# Fitting a minibinder to the sheet of an NTF2 family protein

The target, a nuclear transport factor 2 (NTF2) family protein: MDRASQAVRPAADLVRSYYQRVDAGDVDGVLDLFDPEAVYRRPGYEPMRGRDALNAFYRSERVIEHGTHTVVTVTEQLPRVAVSGEFTGTLRSGKQVSLEFADFFTVGTDGRFSHRETYFYSPLV

The starting binder, 91 residues long: SAEDLISEEALENLLRMGKRFREQLSSGSSGNESDILKFQRQMAKMILRQISAESKDGGGNDRKAYRKILKKILPEMSDEDADEVLDEHFQ

A model of the two together, with the target as the first chain:
Amino acid sequence: MDRASQAVRPAADLVRSYYQRVDAGDVDGVLDLFDPEAVYRRPGYEPMRGRDALNAFYRSERVIEHGTHTVVTVTEQLPRVAVSGEFTGTLRSGKQVSLEFADFFTVGTDGRFSHRETYFYSPLV
Amino acid sequence: SAEDLISEEALENLLRMGKRFREQLSSGSSGNESDILKFQRQMAKMILRQISAESKDGGGNDRKAYRKILKKILPEMSDEDADEVLDEHFQ
Repeated sequence: MDRASQAVRPAADLVRSYYQRVDAGDVDGVLDLFDPEAVYRRPGYEPMRGRDALNAFYRSERVIEHGTHTVVTVTEQLPRVAVSGEFTGTLRSGKQVSLEFADFFTVGTDGRFSHRETYFYSPLV
Repeated sequence: SAEDLISEEALENLLRMGKRFREQLSSGSSGNESDILKFQRQMAKMILRQISAESKDGGGNDRKAYRKILKKILPEMSDEDADEVLDEHFQ
């Protein structure tokens, strides 16, 4: 069985790539998955609009030093993809964290994320 | 009241999460029903943990209040699934 038979799952591939790249610290690779006009929302931040805002967030404002996302459930109702998962990692302060999260992505017509909205267990993290 | 267990800001964020889930359910092509229910259950667990984190001393054990908030955020969740998640949370 070759890999061509699996080419019809672009949203799952996109989500898998996102977490792989963000866990690897590949900021440029993460930004490549987003539409240049994408919007990212999460608690504690103003909505981040466009590549410059996302670049600033992933490169400088994100409080996570290292971590691993483990995807638990992916449900696709295109153009929307919802992900639940677990995150373990170390904050830039040195604090160890373990939390659960929900991510809501919208995939644009160009095959990139046009919107991401993240919710996680807080504020005890 | 039940909503006193959680700050207005936290409740607003959780209500937004529930709205995003409903928007996904209404967006067209159906997903795997088992995965949808599993995702909903994970959101429910997250909601209950947020209520516990926001609650001051002792108030985090009011199952009836927790259930009320949970069903406000996820009104489409079945009573059976909600009770199951609440049972797991409170043991």

The site is mostly β-sheet. The target presents the small A82, S84 and A102, the aromatic F104 and Y119, and polar residues including T75, Q77, E100 and E117, with Y121 and S122 in a neighboring loop. The binder lays helices 1 and 2 across this surface, joined by a loop.

All structures here are modeled, and every binding outcome is a prediction drawn from them, not a measurement. Each design is compared with its parent, the best design up to that point.

## The two helices over the sheet

With I36→Y + F39→M, the binder is predicted to underperform its parent. In helix 2, F39 spreads across target T75, A82, V83, S84, A102 and F104; methionine misses T75 and A102. Y36 gives up isoleucine's contact with target Q77, and binder Q24 loses its hydrogen bond there. Either substitution could be responsible, and the parent stays.

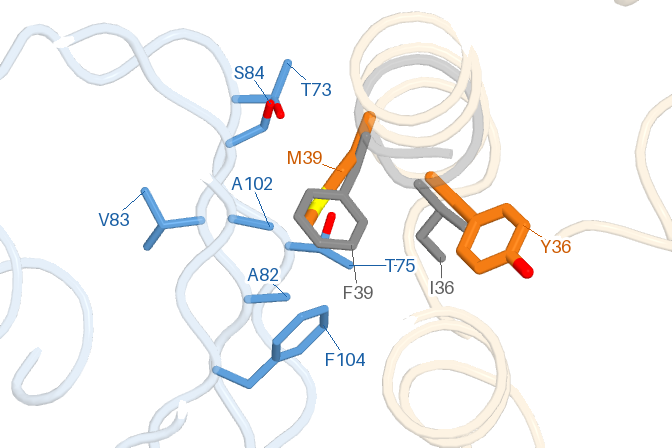
I36→Y + F39→M near target T75, A82 and F104, with old side chains gray, new ones orange and target residues blue. These views use one predicted model apiece and draw its polar contacts as dashes; only those that persist from model to model count as bonds in the text.

For M17→W + A53→L, the computed outcome is strongly negative. M17, in helix 1, rests against target F104 and Y119, while A53, in helix 2, grazes S122 and P123. Both replacements add bulk, so crowding is plausible, but the model finds no reliable placement to confirm it.

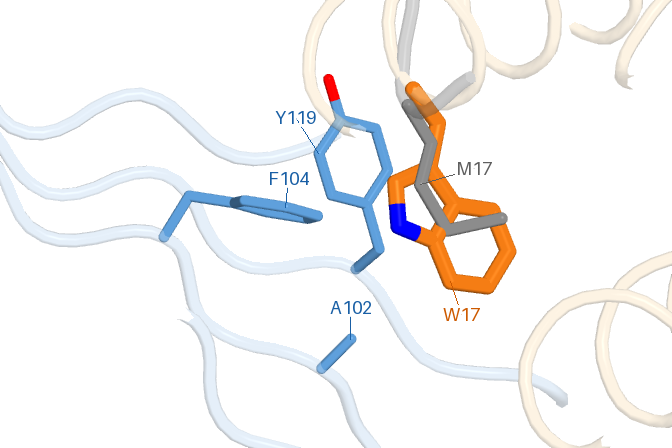
M17→W beside target A102, F104 and Y119.

With N13→R + R49→K, predicted affinity increases. N13, in helix 1, only skims target P43 and Y119; the longer arginine lies against both. In helix 2, lysine preserves the salt bridge to target E100 and the contact with Y121. Arginine's reach may explain the gain, though neither substitution is tested alone. Both are carried forward.

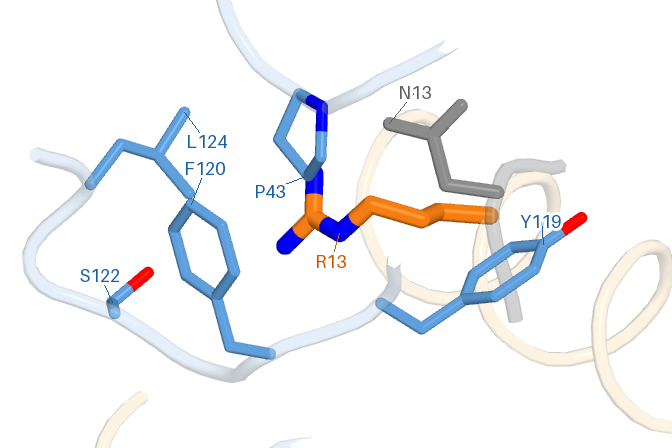
N13→R among target P43, Y119, F120 and L124.

The predicted effect of M43→Q is a large reduction in binding, with no dependable complex. M43 has only slight contact with target F104, which explains little. A polar amide may be poorly tolerated here, at the interface or within the binder's own fold.

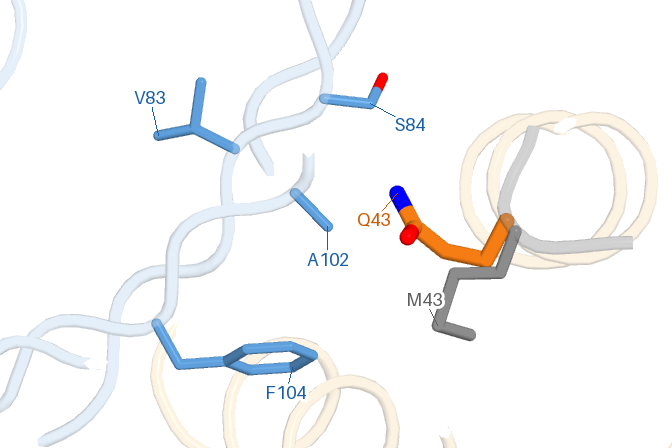
M43→Q, overlaid on the parent's pose, near target S84, A102 and F104.

## The edge around target T75 and Q77

As long as D35→K is included, the binder is expected to fall far short of the parent, and its placement becomes uncertain. D35, in helix 2, just brushes target T73, V74 and T75. Lysine is longer and reverses the charge, and either difference could matter.

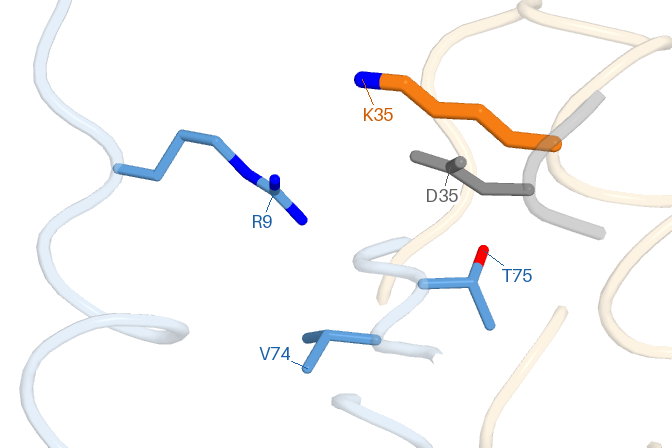
D35→K, overlaid on the parent's pose, near target R9, V74 and T75.

S27→D + E54→I computes as strongly negative for binding, again without a trustworthy complex. S27, in helix 1, touches target Q77 and hydrogen-bonds to R80; E54, in helix 2, has no stable contact. Aspartate might seem a natural partner for R80, but this pair cannot show which substitution does the damage.

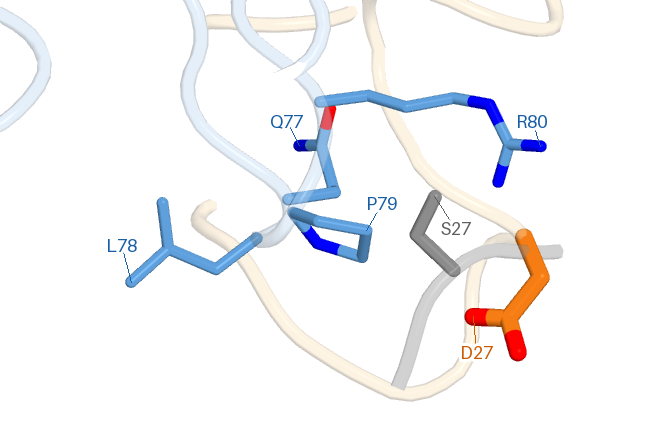
S27→D, overlaid on the parent's pose, near target Q77, L78 and R80.

With S30→Q + D35→Y, predicted affinity drops sharply and no convincing arrangement emerges. In the parent, loop residue S30 only grazes target Q77. Both replacements of D35 add size and remove a negative charge, suggesting a preference for a short acid, although Q30 may contribute here.

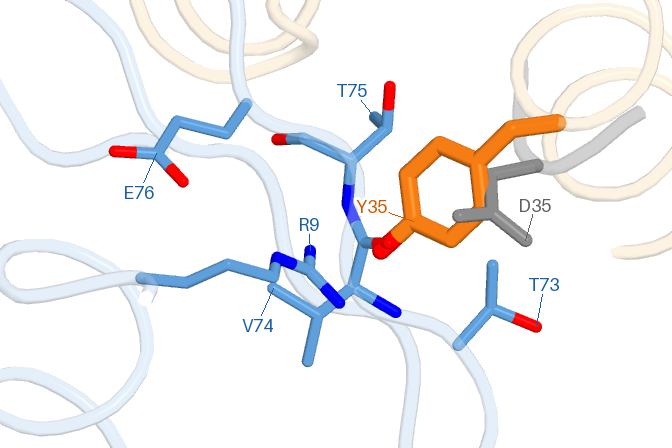
D35→Y, overlaid on the parent's pose, near target R9, T73 and T75.

The modeled effect of Q24→F + S30→N is an improvement. Q24, in helix 1, hydrogen-bonds to target Q77 and the T75 backbone. Phenylalanine trades those bonds for broad contact with T75, E76, Q77, R80, V81, A82 and F104, probably burying the nonpolar parts of this patch. The backbones of binder L25, G28 and N30 also gain hydrogen bonds to Q77. The credit belongs to the pair, which enters the parent.

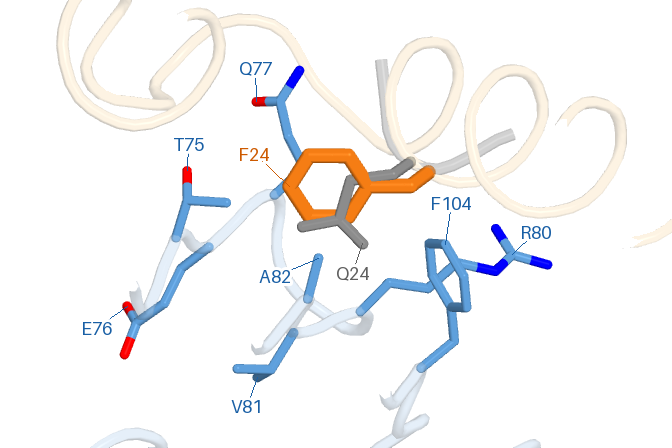
Q24→F among target T75, Q77, R80, A82 and F104.

## Around target F104 and T73

A binder carrying R16→I + M17→F is predicted to track the parent closely. In helix 1, I16 loses most of arginine's contact with target Y119, while F17 keeps F104 and Y119 and adds A102. Binder F21 meanwhile slips off F104. Gains and losses may cancel, and the parent is retained.

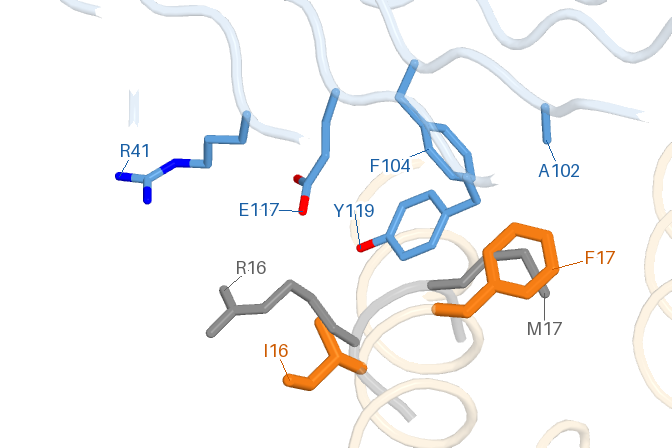
R16→I + M17→F near target R41, F104 and Y119.

For K38→Q, the computed outcome is flat. Both side chains lean from helix 2 onto target T73, so the positive charge appears dispensable. The parent keeps K38.

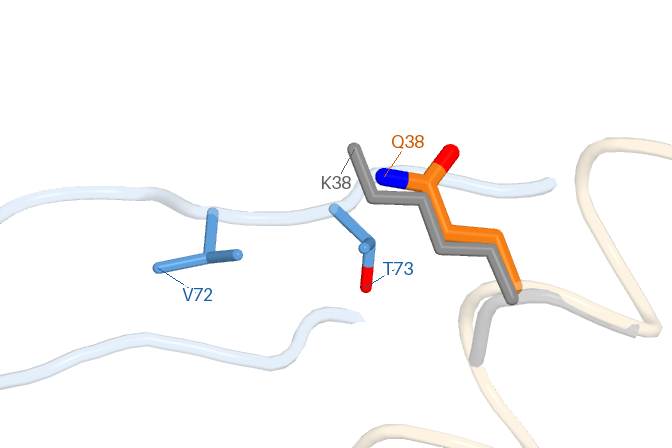
K38→Q beside target V72 and T73.

With F21→V + F24→E, predicted affinity falls far below the parent's. Valine scarcely reaches target F104, which F21 contacts. Glutamate retains R80, A82 and F104 but loses T75, E76, Q77 and V81, and the backbone bonds from binder L25 and N30 to Q77 disappear. Removing both rings probably strips away too much nonpolar contact.

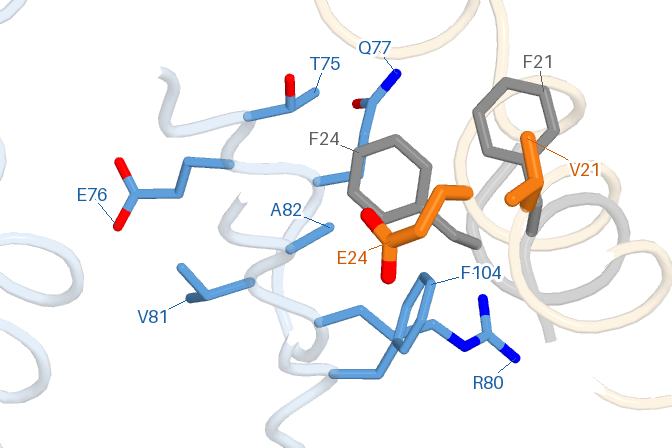
F21→V + F24→E near target Q77, R80, A82 and F104.

## Helix 2 and the approach to the loop

The predicted effect of Q42→H is an improvement. Glutamine touches target V72 and S84. Histidine contacts S84, G85 and E100 and hydrogen-bonds to the backbones of G85 and F101. Its rigid ring, able to donate and accept hydrogen bonds, seems well matched to these backbone groups. Further along helix 2, Q50 gains a hydrogen bond to target S122. H42 joins the parent.

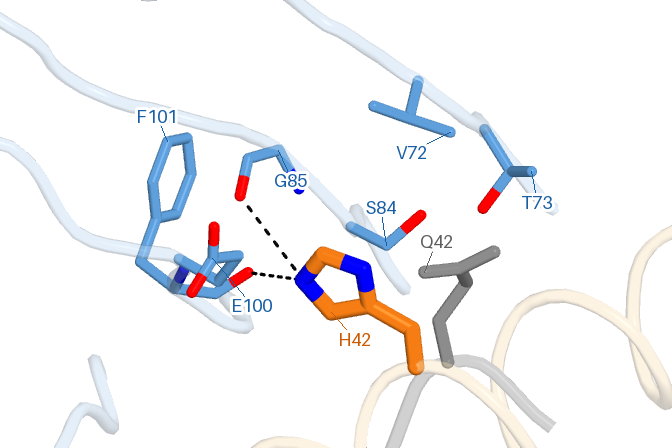
Q42→H among target S84, G85, E100 and F101.

With S29→N + K49→V, the binder is expected to underperform the parent. Valine, short and uncharged, loses lysine's salt bridge to target E100 and its contact with Y121. In the loop, N29 loses the backbone hydrogen bond that S29 makes to target Q77. Either loss could explain the decline.

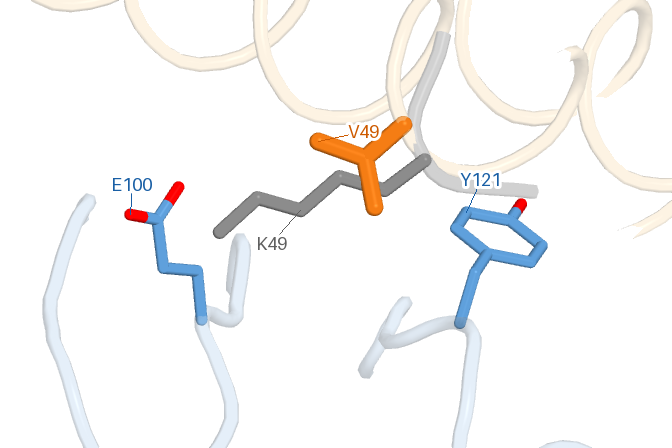
K49→V near target E100 and Y121.

L25→I computes as flat for binding. Both isomers sit in helix 1 with only glancing contact to target Q77, so the swap changes little. L25 stays.

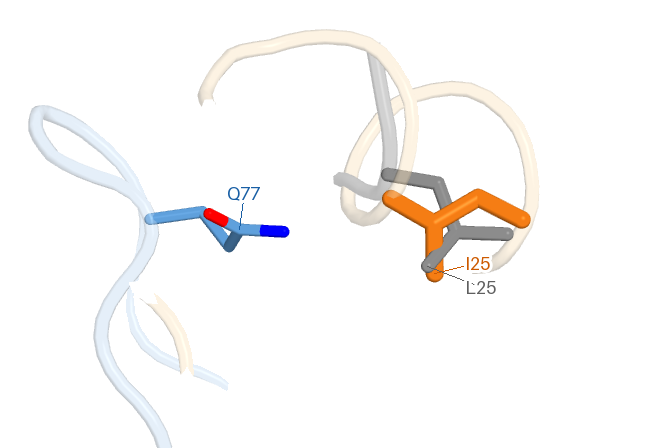
L25→I beside target Q77.

With I36→Y alone, predicted affinity decreases steeply. Isoleucine now rests on target T75, which tyrosine hardly touches, and binder F24 loses contact with target F104. The larger ring may disturb how the helices sit together. This makes Y36 a likely contributor to the earlier decline with F39→M, although the parents differ.

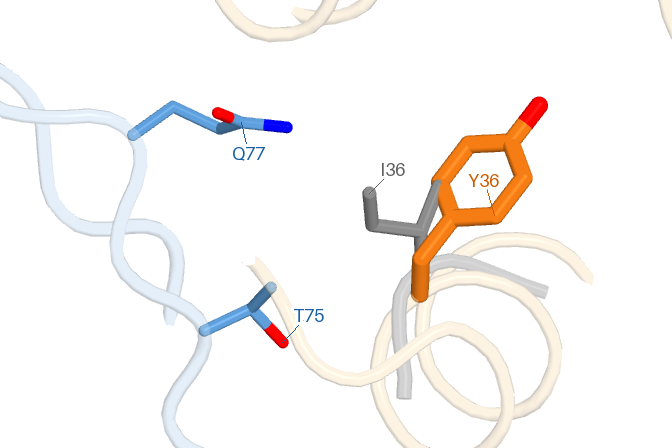
I36→Y near target T75 and Q77.

The modeled effect of G31→F + A53→P is a large reduction. F31 touches target Q77, but glycine's backbone hydrogen bond to it is gone. P53 loses alanine's contact with target S122, and binder Q50 loses a hydrogen bond there. Glycine permits unusual loop geometry and proline disrupts helices, so either substitution could distort the backbone.

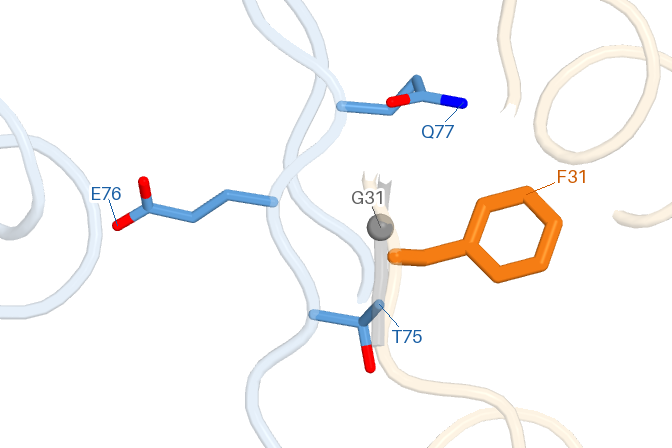
G31→F near target T75, E76 and Q77.

## What this target wants

The best design combines N13→R, Q24→F, S30→N, Q42→H and R49→K, and is predicted to bind far better than the starting binder.

Its sequence: SAEDLISEEALERLLRMGKRFREFLSSGSNGNESDILKFQRHMAKMILKQISAESKDGGGNDRKAYRKILKKILPEMSDEDADEVLDEHFQ

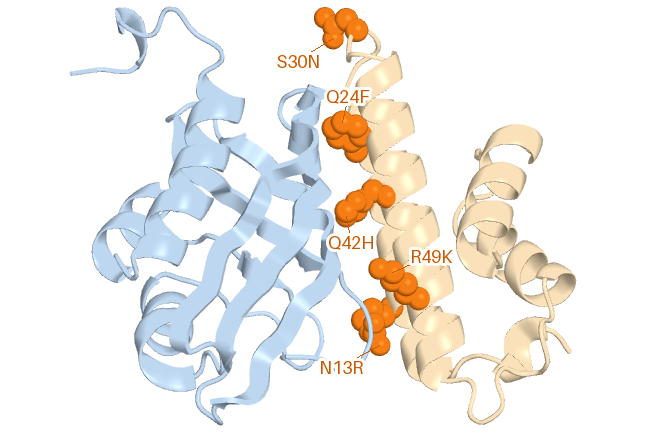
The final complex, with the target pale blue, the binder pale orange and side chains that differ from the start as orange spheres.

The predictions favor a nonpolar center, with binder F21, F24 and F39 covering the patch around target A82 and F104, M46 spanning A102 to Y121, and a compact I36 against T75.

Around that center they favor polar side chains with specific partners. Binder H42, the only gain isolated to one substitution, hydrogen-bonds to the target backbone at G85 and F101. Arginine at binder 13 reaches target Y119 and the F120 backbone, and lysine or arginine at 49 pairs with E100. Binder R20 pairs with target E117 and Q50 bonds to S122, though neither is varied. The binder's loop backbone holds target Q77 through S29 and G31.

Binder positions 25 and 38 tolerate the conservative swaps tried, and 16 and 17 tolerate I and F together. The predictions argue against lysine at 35, tyrosine at 36 and glutamine at 43. On the weaker evidence of paired substitutions, they also discourage removing the central aromatic rings or the charge at 49, and replacing the small residues at 27, 31 and 53.